Design review: a minibinder for a single-stranded DNA binding protein

The target is a single-stranded DNA binding protein, and the sequence used here may represent only one of its domains.

Target sequence: MARTLRVFDNDPDARPKVYSSDFVGRFRAGMQINNRPVALKAWRITTGDPDVGKAVAELYGGTPEEWETTKDDALQVLTDADAIKVVVDGPDAVSFRMALYGMTGKPIHACDGVEFIDTEDPRVGQPCGCPQTLQERKAAAKAGHGPKPDQRVEFRLADDPELGKFRLMTGSWEFMKSIETVWRELEAVGGRALCTLRLELVEFTTKSGIDVSYRKPVLQVHGRVPEDIDAAIPSLSKFAEEPPF

Starting binder, 92 residues: DDFYKDSPEFRFIQKVFEEFTDFLEKNGINPDQVYQVLMGFFFGGDREAIEDFVDLMSRLFRKYPEFRKRFIALFRQYFGDFSFFDFILKIK

The site combines a loop around target Met103, a lysine-bearing helix with Lys138 and Lys142, a stretch around Trp173, and a largely nonpolar strand surface formed by Phe204, Val212 and Tyr214. The starting binder meets it chiefly through its second and third helices and the loop between them. All structures and binding outcomes here are computed, and none has been measured.

Step 1. The first replacements are p.Phe41His + p.Ile50Leu. Binder Phe41, in helix 2, has no steady target contact, while Ile50, in helix 3, rests on target Phe204, Val212 and Tyr214. The predicted interface is far worse than that of the starting design, which is retained. The variant cannot be placed reliably on the target. Leucine may fit the strand surface poorly, or histidine may weaken the binder's nonpolar packing, but the two effects cannot be separated.

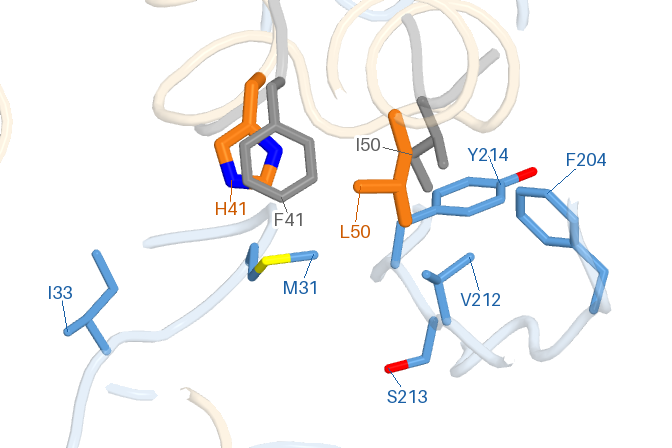
The p.Phe41His + p.Ile50Leu positions near target Met31, Phe204, Val212 and Tyr214, with old side chains gray, new ones orange and target residues blue. The close-ups each come from a single predicted structure, whose polar contacts are dashed; a bond that most other predictions lack is treated as absent in the text.

Step 2. In p.Glu9Tyr + p.Asp46Met, two binder acids give way to larger, uncharged residues. Glu9, in helix 1, only grazes target Met31 and Gln32, while loop residue Asp46 hydrogen-bonds to the backbone of target Trp173 and lies against Glu174. The variant is predicted to lose much of its affinity and is dropped. Its position on the target is uncertain. Methionine cannot reproduce aspartate's short-range hydrogen bonding, a plausible cause, although Tyr9 may contribute.

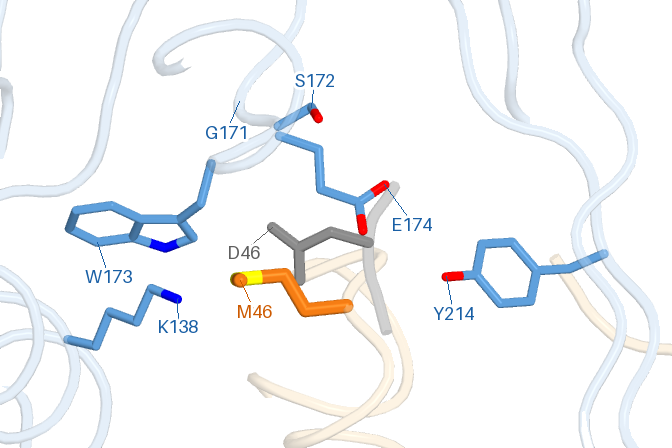
The p.Asp46Met replacement near target Ser172, Trp173 and Glu174.

Step 3. The pair p.Glu51Gln + p.Asp52Gln neutralizes two neighbours in binder helix 3. Glu51 lies against target Phe204, Thr206 and Lys207 and hydrogen-bonds to the Lys207 backbone; Asp52 forms a salt bridge with target Lys142. Once these are made, the modelled interaction is severely undermined, so the starting design stays. No dependable binding arrangement emerges. Glutamine can hydrogen-bond but cannot form a salt bridge, which suggests that negative charge matters at one or both positions.

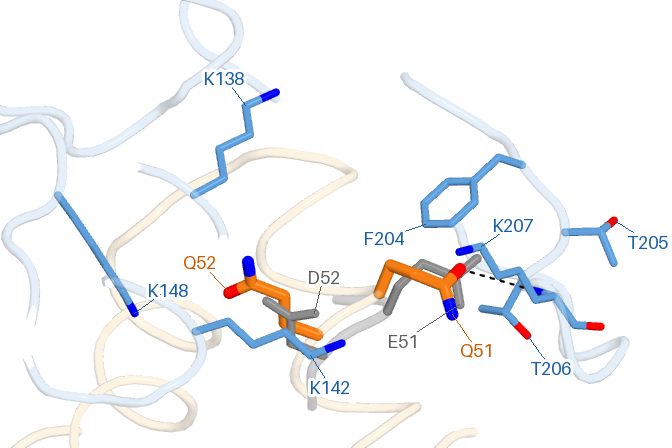
The p.Glu51Gln + p.Asp52Gln replacements near target Lys142, Phe204, Thr206 and Lys207.

Step 4. Next, p.Glu51Thr + p.Phe75Tyr alters binder Glu51, with its bond to the target Lys207 backbone, and helix 4 residue Phe75, which has no steady target contact. The predicted interface is much poorer than that of the best design so far, and the pair is discarded. Again the placement is unreliable. Threonine lacks glutamate's reach and charge, though the added hydroxyl at position 75 could also disturb the binder.

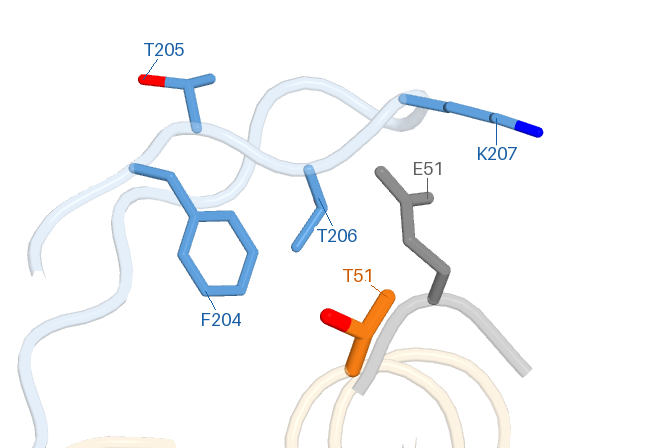
The p.Glu51Thr replacement near target Phe204, Thr206 and Lys207.

Step 5. The replacements p.Gly45Ile + p.Asp81Asn both fall in binder loops. Gly45 brushes target Ser172, Tyr214 and Lys216, and Asp81 makes no steady contact. This variant is expected to gain affinity and becomes the best design so far. Ile45 meets target Ile33, while Asn81 still has no steady partner. The binder shifts, and its Glu9 gains a salt bridge to target Arg44. Added nonpolar contact is a reasonable explanation, but the shift and the removed charge prevent crediting isoleucine alone.

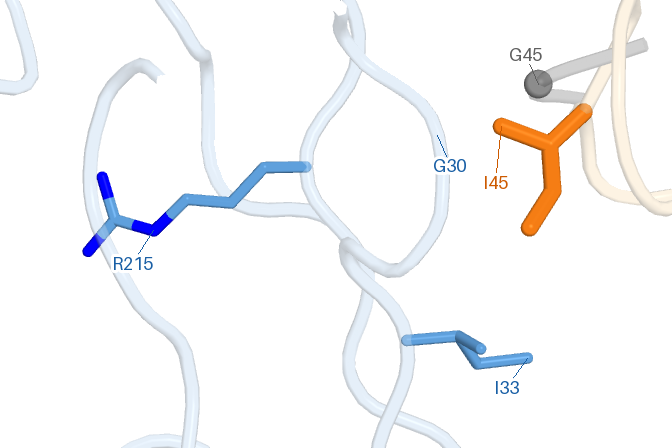
The p.Gly45Ile replacement near target Gly30, Ile33 and Arg215.

Step 6. The single replacement p.Ala49His enlarges a helix 3 residue of the binder that has no steady target contact. With it, the predicted interaction is strengthened, and His49 is carried forward. The histidine lies against target Lys148 and Trp173 and hydrogen-bonds to the latter. Binder Gln36 also gains a hydrogen bond to Lys148, although the Glu9 salt bridge disappears. A polar ring probably suits this spot because it fills space that alanine cannot reach while offering a hydrogen bond.

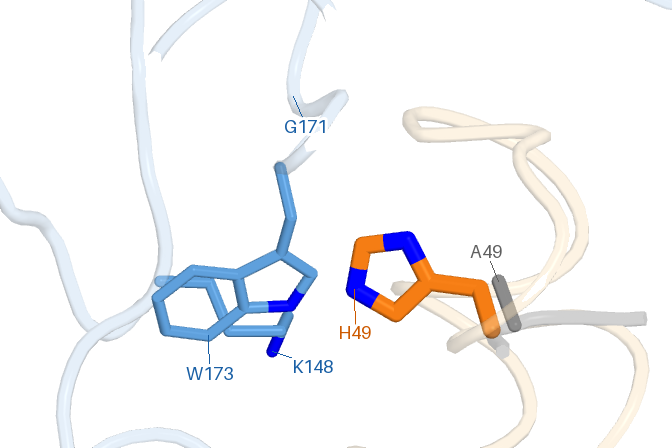
The p.Ala49His replacement near target Lys148, Gly171 and Trp173.

Step 7. In p.Gly44Met + p.Glu51Met, methionine replaces binder loop residue Gly44, which skims target Gly171 and Ser172, and Glu51, which is bonded to the target Lys207 backbone. The modelled interface is far worse than that of the best design so far, and neither is kept. Met44 reaches target Lys148 and Gly171. Met51 still touches Phe204 and Thr206 but loses Lys207, and the backbone hydrogen bond between binder Phe43 and target Gly171 also goes. Extra nonpolar contact apparently cannot repay these losses, which could stem from either replacement.

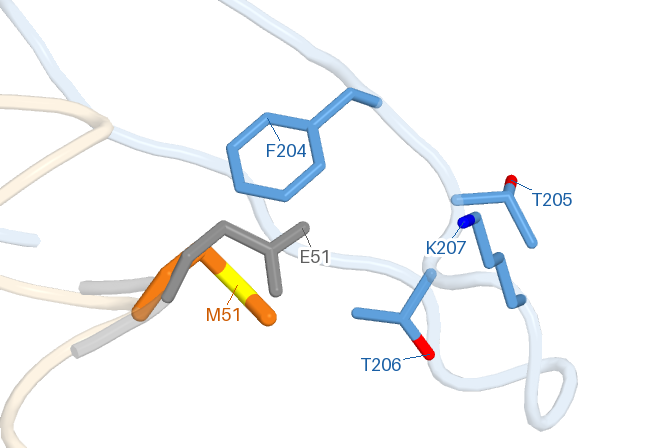
The p.Glu51Met replacement near target Phe204, Thr206 and Lys207.

Step 8. The pair p.Phe17Gln + p.Asp32Met changes binder Phe17, in helix 1 against target Met103, and Asp32, in helix 2 against target Gly144. The variant is predicted to gain affinity and becomes the best design so far. Both new residues keep the same partners. Nearby, binder Gln14 and Gln33 gain hydrogen bonds to the backbones of target Met103 and Lys142, respectively. The benefit may come from these neighbours settling into better positions, but neither replacement is tested alone.

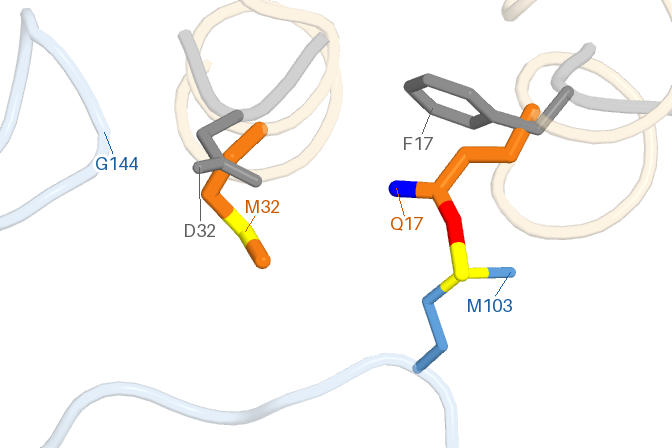
The p.Phe17Gln + p.Asp32Met replacements beside target Met103 and Gly144.

Step 9. With p.Gln36Asn, a side chain in binder helix 2 becomes one carbon shorter. Gln36 touches target Leu100 and Gly144 and hydrogen-bonds to Lys148 and the Tyr101 backbone. The modelled interaction is essentially preserved, so Gln36 stays. Asn36 keeps Leu100 and the Lys148 bond, and trades the Tyr101 bond for bonds to the backbones of target Ala141 and Gly146. The surroundings seem to offer enough polar partners for either amide.

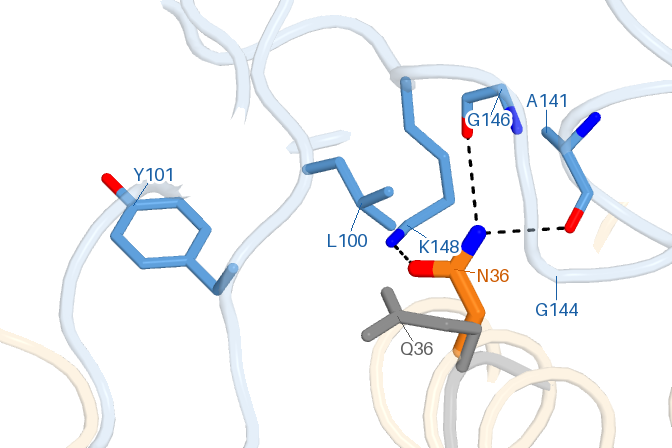
The p.Gln36Asn replacement among target Leu100, Tyr101, Ala141, Gly146 and Lys148.

Step 10. The replacements p.Asp46Ile + p.Phe82Tyr affect two binder loops. Asp46 now hydrogen-bonds to target Ser172 and the backbones of Trp173 and Glu174, despite the nearby negative charge of Glu174. Phe82 rests on target Met31, Gln32 and Ile33. The predicted interface falls far below that of the best design so far, and the pair is dropped. No trustworthy placement is found. As in step 2, a nonpolar side chain cannot make aspartate's bonds, although Tyr82 remains a possible contributor.

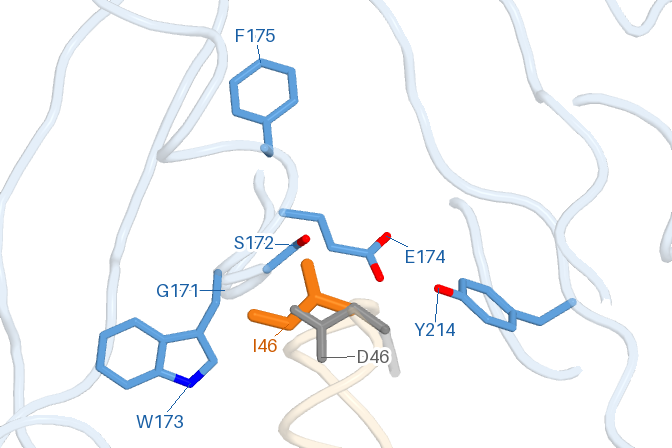
The p.Asp46Ile replacement, overlaid on the earlier design's pose, near target Ser172, Trp173 and Glu174.

Step 11. In p.Arg47Leu + p.Phe75Trp, binder Arg47 of helix 3 touches target Phe204 and uses its own backbone to hydrogen-bond with Glu174 and Tyr214; Phe75 has no steady target contact. The variant is expected to lose affinity and is not kept. Leu47 preserves the arginine's contacts, and Trp75 reaches target Ile33. However, binder Gln33 and Gln36 lose their hydrogen bonds to target Lys142, Tyr101 and Lys148. New bonds form elsewhere, but the disturbance to helix 2 may outweigh them.

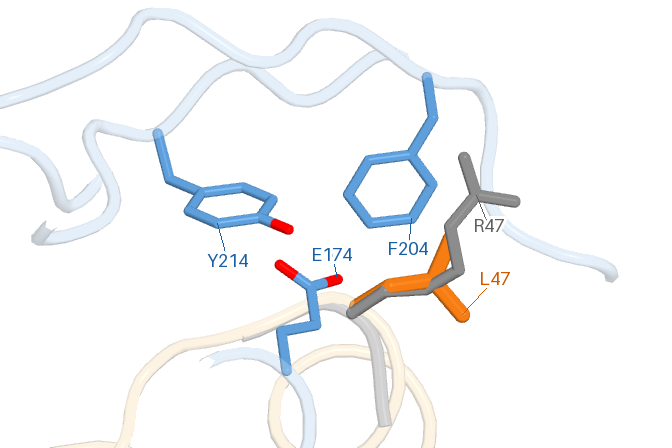
The p.Arg47Leu replacement near target Glu174, Phe204 and Tyr214.

Step 12. The pair p.Val37Thr + p.Phe82Ser puts hydroxyls at two nonpolar binder positions. Val37, in helix 2, touches target Lys142, and Phe82 covers target Met31, Gln32 and Ile33. After these changes the predicted interaction is about as strong as before, and the best design so far stands. Thr37 only grazes Lys142, and Ser82 only grazes Gln32. The original contacts therefore appear to contribute little.

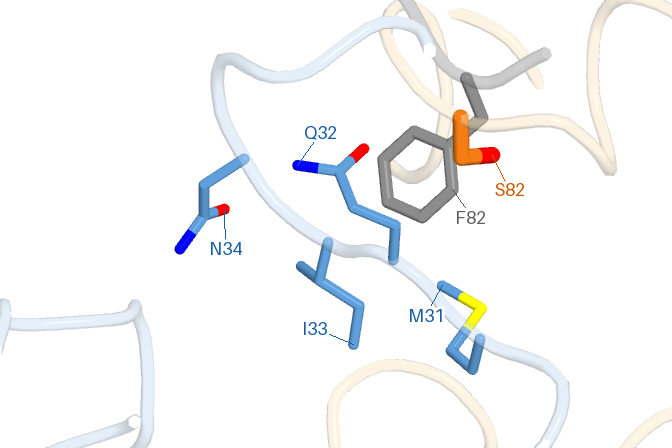
The p.Phe82Ser replacement near target Met31, Gln32 and Ile33.

Step 13. Both parts of p.Met32Asn + p.Tyr35Gln lie in binder helix 2. Met32 touches target Gly144, while Tyr35 lies against target Gly102 and Met103 and hydrogen-bonds to the Gly102 backbone. The modelled interface roughly equals that of the best design so far, which remains in place. Asn32 bonds to the Gly144 backbone, and Gln35 bonds to the Tyr101 backbone while retaining Met103. Exposed backbone in these target loops seems to let amides substitute for bulkier side chains.

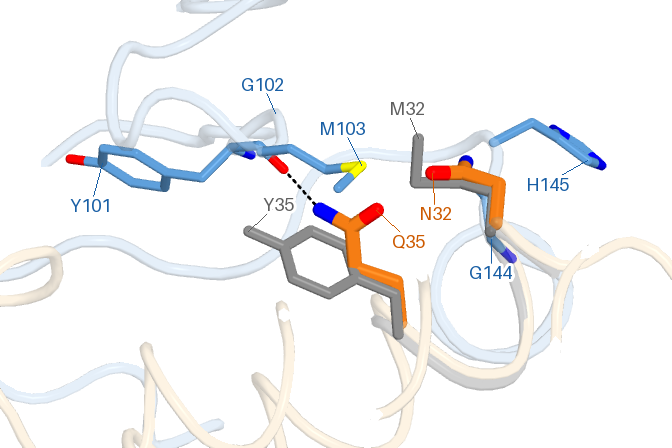
The p.Met32Asn + p.Tyr35Gln replacements near target Tyr101, Gly102, Met103 and Gly144.

Step 14. The pair p.His49Phe + p.Ile50Phe changes adjacent residues of binder helix 3. His49 sits against target Lys148 and Trp173, now hydrogen-bonding to the Gly171 backbone, and Ile50 rests on target Phe204, Val212 and Tyr214. A large loss of affinity is predicted, so both are dropped. The binder shifts: Phe49 keeps Trp173 but exchanges Lys148 for Lys138 and Lys142 and makes no hydrogen bond, while Phe50 keeps the same partners. The missing bond or a poorer fit at position 50 could be responsible.

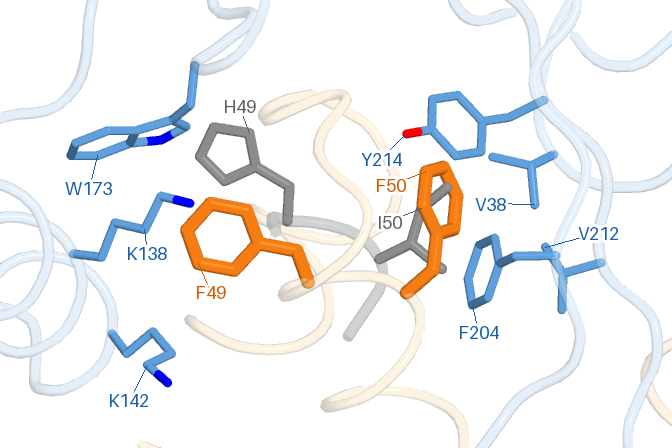
The p.His49Phe + p.Ile50Phe replacements near target Lys138, Lys142, Trp173, Phe204, Val212 and Tyr214.

Step 15. In p.Pro8Ile + p.Phe82Ser, binder Pro8 of helix 1 gives up a place against target Trp67 and Glu68, and Phe82 one against target Met31, Gln32 and Ile33. The predicted interaction holds roughly level, and neither replacement is adopted. Ile8 meets target Gln32, and Ser82 touches Met31. Together with step 12, this suggests that position 82 does not need an aromatic ring.

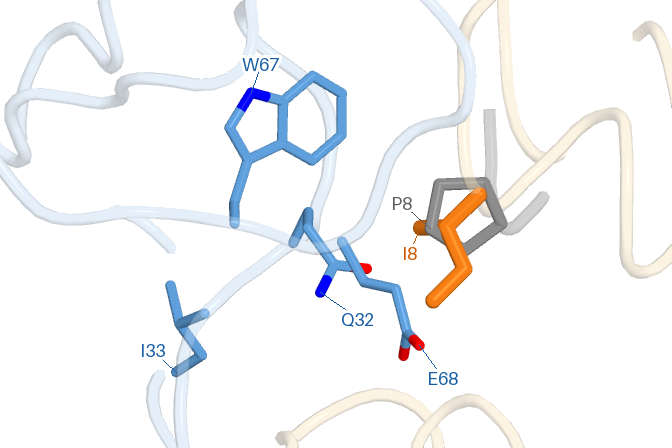
The p.Pro8Ile replacement near target Gln32, Ile33, Trp67 and Glu68.

The overall best is the design from step 8, carrying p.Phe17Gln + p.Asp32Met + p.Gly45Ile + p.Ala49His + p.Asp81Asn. It is predicted to bind far better than the starting design, and its interface is modelled with confidence.

Final binder: DDFYKDSPEFRFIQKVQEEFTDFLEKNGINPMQVYQVLMGFFFGIDREHIEDFVDLMSRLFRKYPEFRKRFIALFRQYFGNFSFFDFILKIK

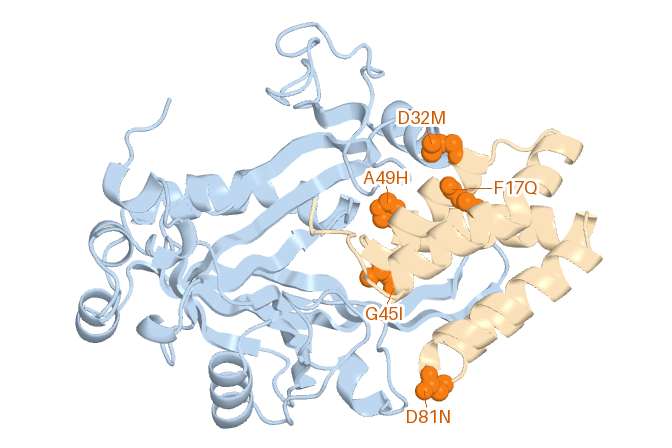
The whole final complex, with the target pale blue, the binder pale orange and side chains that differ from the start shown as orange spheres.

The predictions favor an interface centred on binder positions 45 to 52. The clearest evidence is for histidine at 49, where a ring able to hydrogen-bond fits between target Lys148 and Trp173. They also favor aspartate at 46 for the target's Ser172 to Glu174 stretch, isoleucine at 50 for the Phe204, Val212 and Tyr214 surface, glutamate at 51 for the Lys207 backbone, and acidic residues facing Lys138 and Lys142. Isoleucine at 45, which ends up against target Tyr214, is worth keeping, as is arginine at 47. These further preferences rest on paired replacements and modelled contacts, so they are less certain.

Binder position 36 accepts either amide, and positions 8, 32, 35, 37 and 82 show room for variation. The predictions argue against stripping charge from positions 46, 51 and 52, reshaping Ile50, or adding nonpolar bulk at the expense of hydrogen bonds to the target's backbone.